# Side-chain swaps in a nanobody against a CdiI immunity protein

The target is a CdiI immunity protein domain-containing protein from Micrococcales.

Target sequence: MGERHGKSRPRREDPISYFGAAYFHQDYDLEASEPLGVVRNFAGSVNEETISSLRREIVRLLADAQDEDALAHRWINEADSYYDPRDDGISLRDWFESVVRVLDGRE

Starting nanobody, numbered sequentially along the chain: QVQLQESGGGLVQPGGSLRLSCAASGDVSRIKIMGWYRQSPGKQRELVATITSSGFTNHVYSVKGRFTISRENAKNAWYLQMNSLKPEDTGVYYCHATLRGKGSSWGQGTQVTVSS

Modelled complex:
């Protein structure tokens, strides 16, 4: 996408991949007792631009994804997340919606 | 497959500085994100800063402006420069690598004590 000069940072890691790899790594439960606690730690520790970028990409993913398998591929296989919400009986769509609510300050 | 070793911890007075080093060996090309974590007694381990293989950095608010994560590609080494240290910064500092295609590795930790 080079149509705008809105990009002010390197074009390497997308926000969802960074989020999954950095915060939901193999030992993610060392930072919080539940997965949404990890999201709250993220939201409380990074700058507003990082939060906004992640939120925007999640909203785009939810709008574009055709089914749960596409969402799971993005979160588990592409982002390298160690947290599969389905093990908790939570759909990937519901998980991502919950992440957005936390990023919006609504829990 | 990736081994990490921290060094540079120690005892320092408030306001002082330390530079932590994290040396990586093994399959270092797989490292996707390097991070520094710290753990104070009785608390959960917390992320302090990250740097991606592309050089993108993030620092948590409590250390922003005081700590700087960096890397030296030629030596497979990562650093955490810690300035204006406070007693609240006391803890064991760990480097941690996340790997492409999953996997992670921790160092053994280095103690930082900020006390008068």
């Amino acid at each position: 996408m080079g149509e705008r000069h809105g990009k002010s940072r390197p074009r390497r890691e997308d926000p969802i991949s960074y989020f999954g790899a950095a915060y939901f790594h193999q030992d993610y439960d060392l930072e919080a007792s539940e997965p949404l606690g990890v999201v709250r730690n993220f939201a409380g520790s990074v700058n507003e631009e990082t939060i906004s970028s992640l939120r925007r990409e999640i909203v785009r993913l939810l709008a574009d994804a055709q089914d749960e398998d596409a969402l799971a591929h993005r979160w588990i296989n592409e982002a390298d997340s160690y947290y599969d919400p389905r093990d908790d009986g939570i759909s990937l769509r519901d998980w991502f919606e919950s992440v957005v609510r936390v990023l919006d300050g609504r829990e | 497959q990736v081994q990490l070793q921290e060094s540079g911890g120690g005892l320092v007075q408030p306001g002082g500085s330390l530079r932590l080093s994290c040396a990586a060996s093994g399959d270092v090309s797989r490292i996707k994100i390097m991070g520094w974590y710290r753990q104070s007694p009785g608390k959960q381990r917390e992320l302090v800063a990250t740097i991606t293989s592309s050089g993108f950095t993030n620092h948590v608010y409590s250390v922003k402006g005081r700590f700087t994560i960096s890397r030296e590609n030629a030596k497979n080494a990562w650093y955490l420069q810690m300035n204006s240290l406070k007693p609240e910064d006391t803890g064991v500092y760990y480097c941690h690598a996340t790997l492409r295609g999953k996997g992670s590795s921790w160092g053994q930790g280095t103690q930082v004590t900020v006390s008068s």

All structures and binding effects described here, however plausible, are computed and have not been measured.

## Asn58 to Leu

Swapping Asn58 for Leu in the binder's CDR2 gives a large predicted gain. Asn58 hydrogen-bonds to the target's Tyr18, whereas leucine lies against both that ring and Val46, so this patch appears to prefer a nonpolar partner. The binder's Phe56 also reaches Tyr18, although its Tyr61, Thr98 and Lys102 each give up a contact. This mutant becomes the current lead.

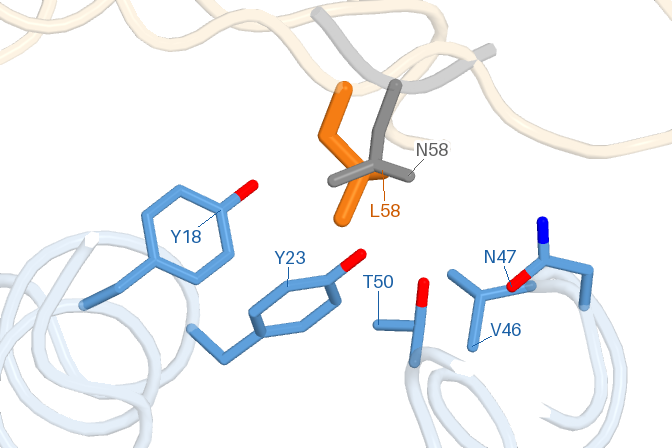
Asn58 to Leu beside Tyr18, Tyr23 and Val46, with the old side chain gray, the new one orange and target residues blue. Only one of the repeated predictions is pictured each time, with dashes for its possible hydrogen bonds; the description keeps to bonds found in a majority of the models.

## Phe56 to Met and Arg100 to Trp

With Phe56 changed to Met in CDR2 and Arg100 to Trp in CDR3, the nanobody is expected to be a stronger binder. Met56 drops the phenylalanine's contacts with the target's Glu13 and Tyr18. Trp100, unlike the arginine, rests against the target loop at Arg11, Arg12 and Glu13. The binder's Lys32 also gains hydrogen bonds to Ser17 and the Ala79 backbone, while its Tyr37 and Ser104 each lose a contact.

Removing a positive charge near two target arginines may help, but neither swap can be credited alone. Both are carried forward.

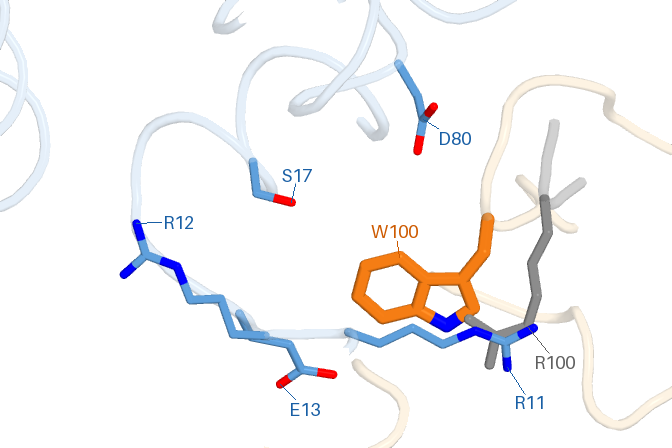
Arg100 to Trp near the target's Arg11, Arg12 and Glu13.

## Lys32 to Arg

A predicted gain follows when Lys32 in CDR1 becomes Arg. Lysine forms a salt bridge with the target's Asp80 and hydrogen-bonds to Ser17 and the Ala79 backbone. Arginine bridges to both Asp80 and Glu13, bonds to the Glu78 backbone and lies along Ala21 and Ala79.

Its broad guanidinium group probably suits a site flanked by two acids, enough to offset the hydrogen bonds to Glu13 lost by binder residues 52 to 54. Arg32 joins the current lead.

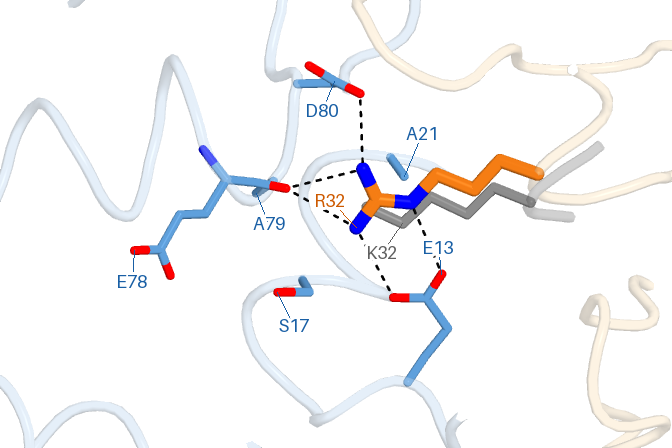
Lys32 to Arg among the target's Glu13, Ala21, Glu78, Ala79 and Asp80.

## Thr50 to Trp and Leu99 to Arg

The mutant combining Thr50 to Trp in CDR2 with Leu99 to Arg in CDR3 is expected to be a much weaker binder. In the current lead, Thr50 sits against the target's Tyr18 and hydrogen-bonds to it, while Leu99 only grazes Asp80. The mutant cannot be placed reliably, so its contacts are unknown. Crowding by the large indole is plausible, though Arg99 may contribute. Neither swap is kept.

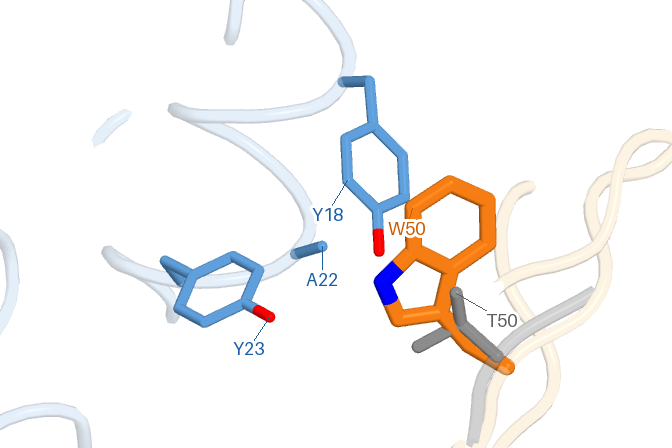
Thr50 to Trp, overlaid on the current lead's pose, with the target's Tyr18, Ala22 and Tyr23.

## Gly103 to Gln

Replacing Gly103 in CDR3 with Gln leaves predicted binding about level. Glycine's backbone hydrogen bond to the target's Tyr82 disappears, and glutamine merely brushes Gln26. The neighboring binder residue, Lys102, shifts from Tyr82 toward Ile76 and Ser81, which may compensate. The current lead retains glycine.

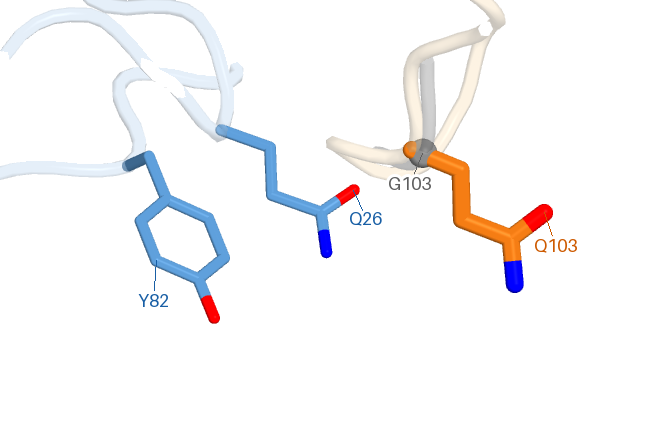
Gly103 to Gln with the target's Gln26 and Tyr82.

## Arg32 to Lys and Ile33 to Phe

Returning Arg32 to Lys while changing Ile33 to Phe, both in CDR1, brings a large predicted loss. No dependable pose emerges to compare with Arg32's salt bridges or Ile33's fit against the target's Tyr18, Ala21 and Ala22. Lysine has already been accommodated in earlier designs, so suspicion falls mainly on phenylalanine, whose ring may be too large against this helix. The pair is discarded.

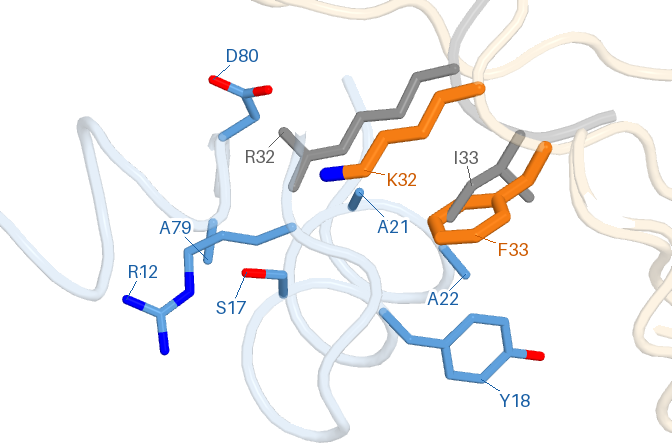
Arg32 to Lys and Ile33 to Phe near the target's Tyr18, Ala21, Ala22 and Asp80.

## Ser54 to Tyr

Tyr in place of Ser54 in CDR2 is expected to make a weaker binder. Serine skims the target's Pro10, Arg11 and Arg12, while tyrosine presses against the two arginines. The added contact does not explain the result, although a bulky ring might restrict this charged loop. Serine stays.

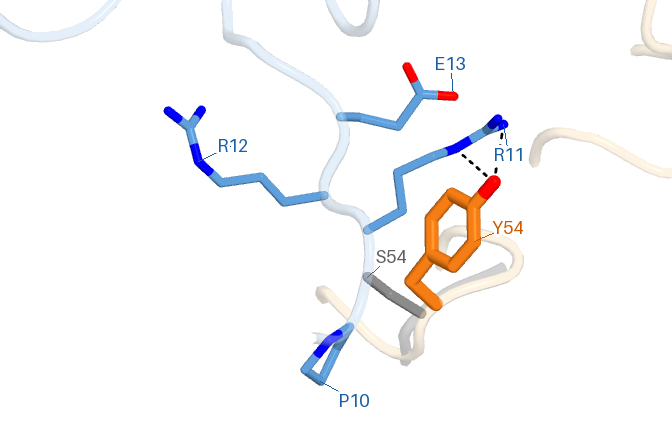
Ser54 to Tyr beside the target's Pro10 to Glu13.

## Ser53 to Gln

Changing Ser53 in CDR2 to Gln has little predicted effect. The longer side chain turns a glancing touch on the target's Pro10 into a fuller contact, but that seems to be worth little at this edge of the site. The swap is not adopted.

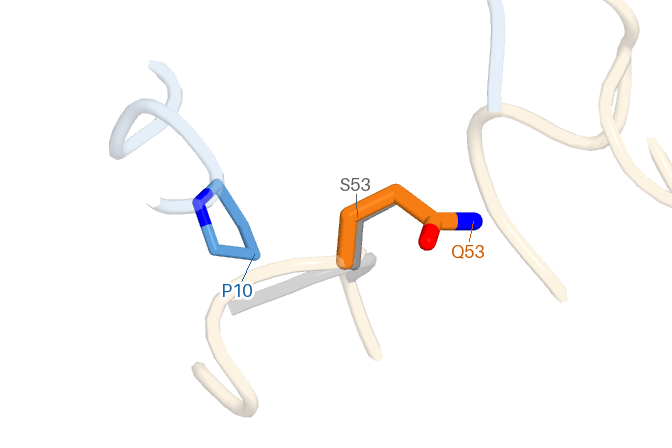
Ser53 to Gln next to the target's Pro10.

## Ile33 to Val

The mutant with Val for Ile33 in CDR1 is expected to bind about as well as the current lead. One carbon shorter, valine loses the target's Tyr18 and only just reaches Ala21 and Ala22. The position thus seems to tolerate a slightly smaller aliphatic residue more readily than an aromatic one. Isoleucine remains.

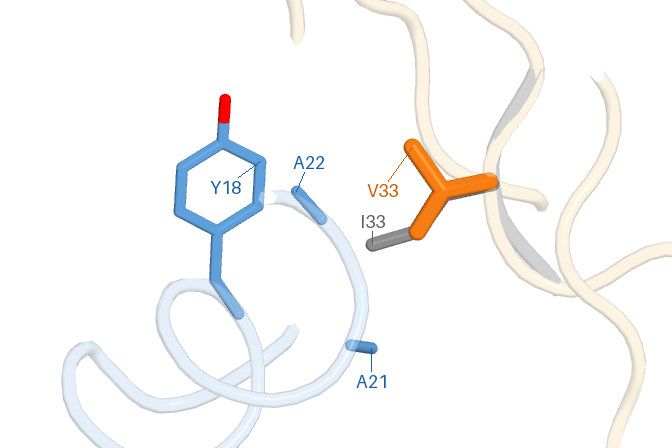
Ile33 to Val facing the target's Tyr18, Ala21 and Ala22.

## Thr50 to Tyr and Leu99 to Ala

Together, Thr50 to Tyr in CDR2 and Leu99 to Ala in CDR3 produce a large predicted loss. Tyr50 meets the target's Ala22 in place of Tyr18, forfeiting threonine's hydrogen bond, and Ala99 makes no lasting contact. The binder's Arg32 and Thr52 both lose Glu13, while its Tyr61 gains Val46 and Asn47.

A ring at position 50 may displace the binder, but Leu99 has again changed too and could matter for the shape of CDR3. Both swaps are dropped.

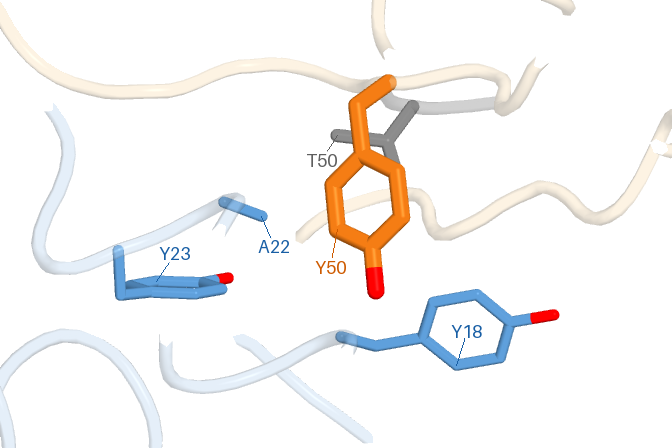
Thr50 to Tyr with the target's Tyr18, Ala22 and Tyr23.

## Trp100 to Tyr

Swapping Trp100 for Tyr in CDR3 yields neither a predicted gain nor a loss. In the current lead, tryptophan now has only marginal contact with the target's Glu13 and Asp80, and tyrosine behaves alike. The indole's earlier packing against the target loop therefore looks dispensable. Trp100 is left in place.

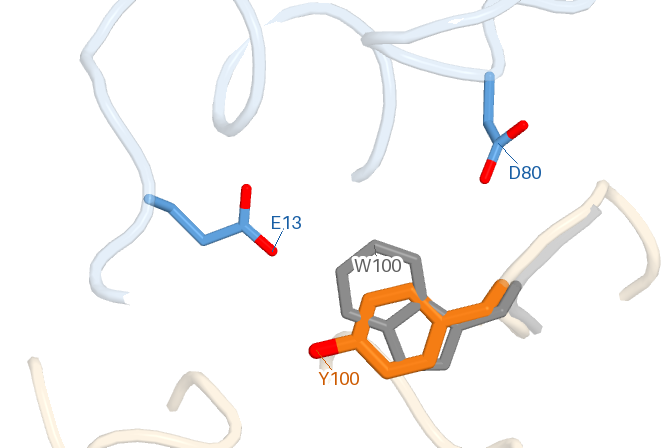
Trp100 to Tyr near the target's Glu13 and Asp80.

## Leu58 to Arg

With Leu58 in CDR2 changed to Arg, the nanobody is expected to be a weaker binder. Arginine still lies against the target's Tyr18 but trades Val46 for the target's Thr50, and forms no salt bridge. Since both asparagine and arginine fare worse than leucine, a nonpolar side chain spanning Tyr18 and Val46 is probably what matters. Leucine is retained.

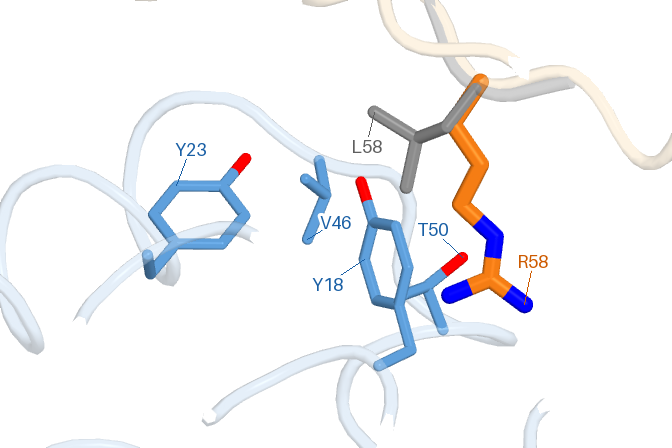
Leu58 to Arg among the target's Tyr18, Tyr23, Val46 and Thr50.

## Ser54 to Asp

Predicted binding is essentially unchanged when Ser54 in CDR2 becomes Asp. Aspartate sits closer than serine to the target's Arg11 and Arg12, yet forms no salt bridge despite the complementary charge. Exposure to water may blunt the attraction. The current lead is unaltered.

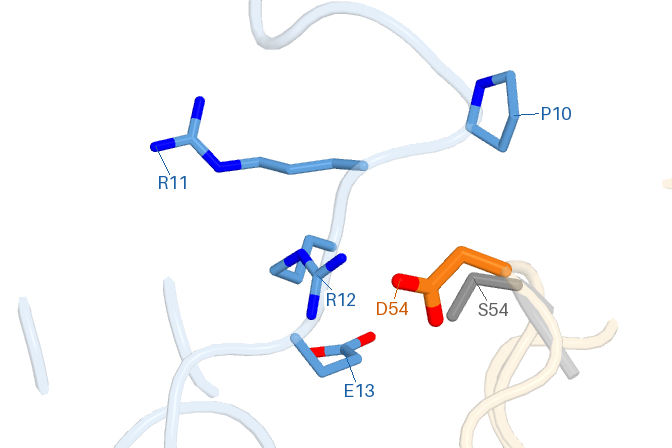
Ser54 to Asp beside the target's Pro10 to Glu13.

## Gly101 to Ser

The swap of Gly101 to Ser in CDR3 is predicted to be neutral. Both residues hydrogen-bond to the target's Asp80 through their backbone, so a small side chain appears to fit without adding anything. Glycine is kept.

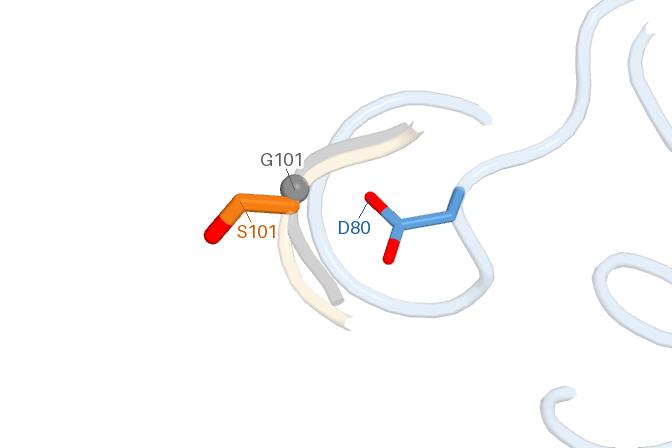
Gly101 to Ser with the target's Asp80.

## Ser54 to Gln

Gln at Ser54 in CDR2 makes no appreciable difference to predicted binding. Where serine hardly reaches the target loop, glutamine rests on Arg11 and hydrogen-bonds to its backbone. Extra contact here again brings no benefit, and the position seems to accept modest polar residues better than tyrosine. This mutant is not taken forward.

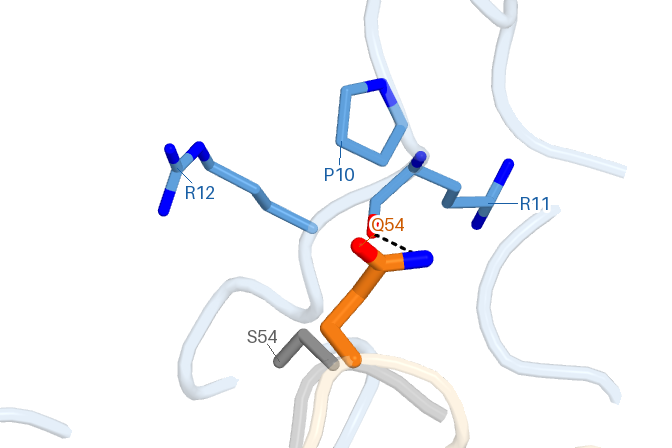
Ser54 to Gln near the target's Pro10, Arg11 and Arg12.

## His96 to Lys and Lys102 to Arg

Two CDR3 swaps, His96 to Lys and Lys102 to Arg, add up to a predicted loss. Lys96 still contacts the target's His25, and Arg102 still covers Asp80 and Tyr82, but the backbone hydrogen bond from position 102 to Asp80 is gone. The binder's Tyr37 also loses its bond to His25, while its Thr98 gains Ala21. The missing bonds may account for the result, which cannot be assigned to either swap. Neither is retained.

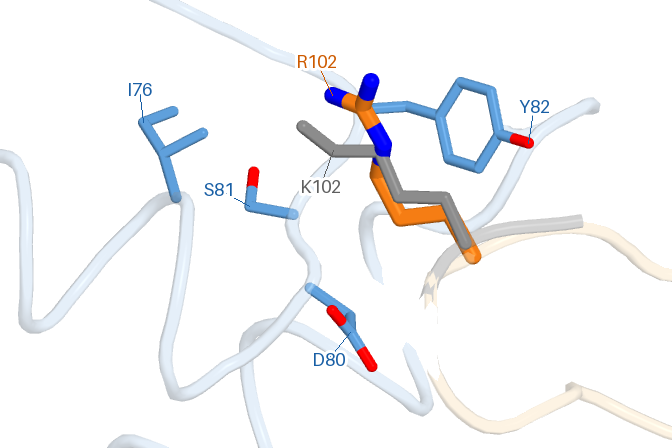
Lys102 to Arg with the target's Ile76, Asp80, Ser81 and Tyr82.

## Thr50 to Gln

On its own, Thr50 to Gln in CDR2 is expected to give a much weaker binder. Glutamine preserves a hydrogen bond to the target's Tyr18 but not threonine's close packing, and the nanobody adopts a different pose. The bond alone is evidently insufficient. All three replacements tried here are larger than threonine, suggesting limited room, although only this one is tested singly. Thr50 stays.

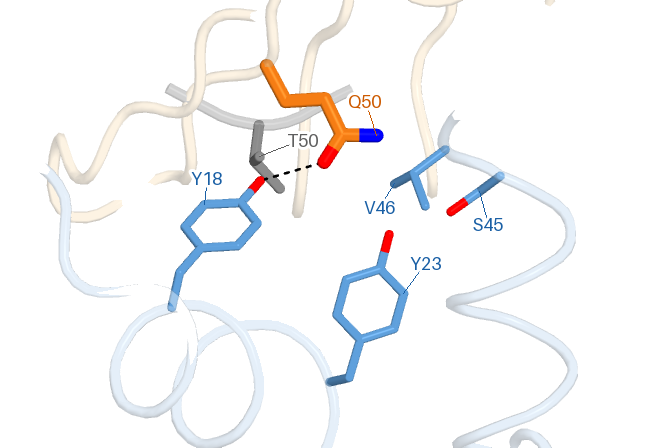
Thr50 to Gln with the target's Tyr18, Tyr23, Ser45 and Val46.

## The resulting design

The best design carries Lys32 to Arg, Phe56 to Met, Asn58 to Leu and Arg100 to Trp. It is expected to be a much stronger binder than the starting nanobody, and its interface is modelled with confidence.

Final sequence: QVQLQESGGGLVQPGGSLRLSCAASGDVSRIRIMGWYRQSPGKQRELVATITSSGMTLHVYSVKGRFTISRENAKNAWYLQMNSLKPEDTGVYYCHATLWGKGSSWGQGTQVTVSS

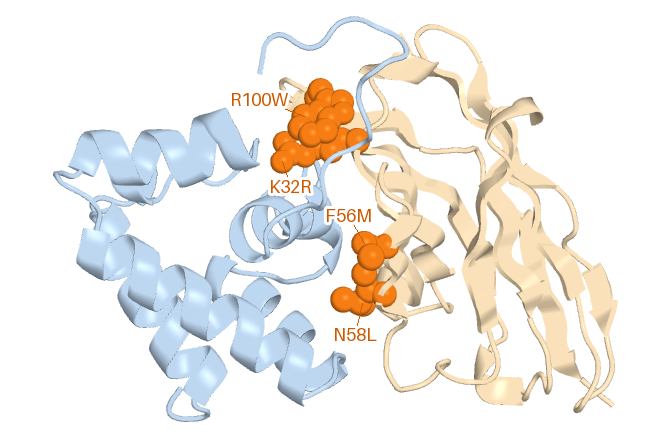
The whole final complex, with the target pale blue, the binder pale orange and the side chains that differ from the start as orange spheres.

## What the predictions favor

Around the target's Tyr18, the predictions favor a close, largely nonpolar fit. That means leucine at binder position 58 reaching Val46, compact threonine at 50, and isoleucine or valine at 33 facing Ala21 and Ala22. At position 32 they favor arginine, which can pair with both Glu13 and Asp80.

In CDR3, binder residues 101 to 103 offer backbone hydrogen bonds to Asp80 and Tyr82, with His96 and Lys102 preferred to the Lys and Arg pair. The framework completes the modelled interface: Tyr37 bonds to the target's Ala22, His25 and Glu31, Leu47 meets Tyr23, Val60 and Tyr61 meet Ser45, and Trp106 bonds to Asp27. These framework positions are untested, so their importance is inferred from contacts alone.

Positions 53, 54, 100, 101 and 103 accept some variation without predicted gain. The changes to avoid are larger side chains at 50, asparagine or arginine at 58, tyrosine at 54 and probably phenylalanine at 33.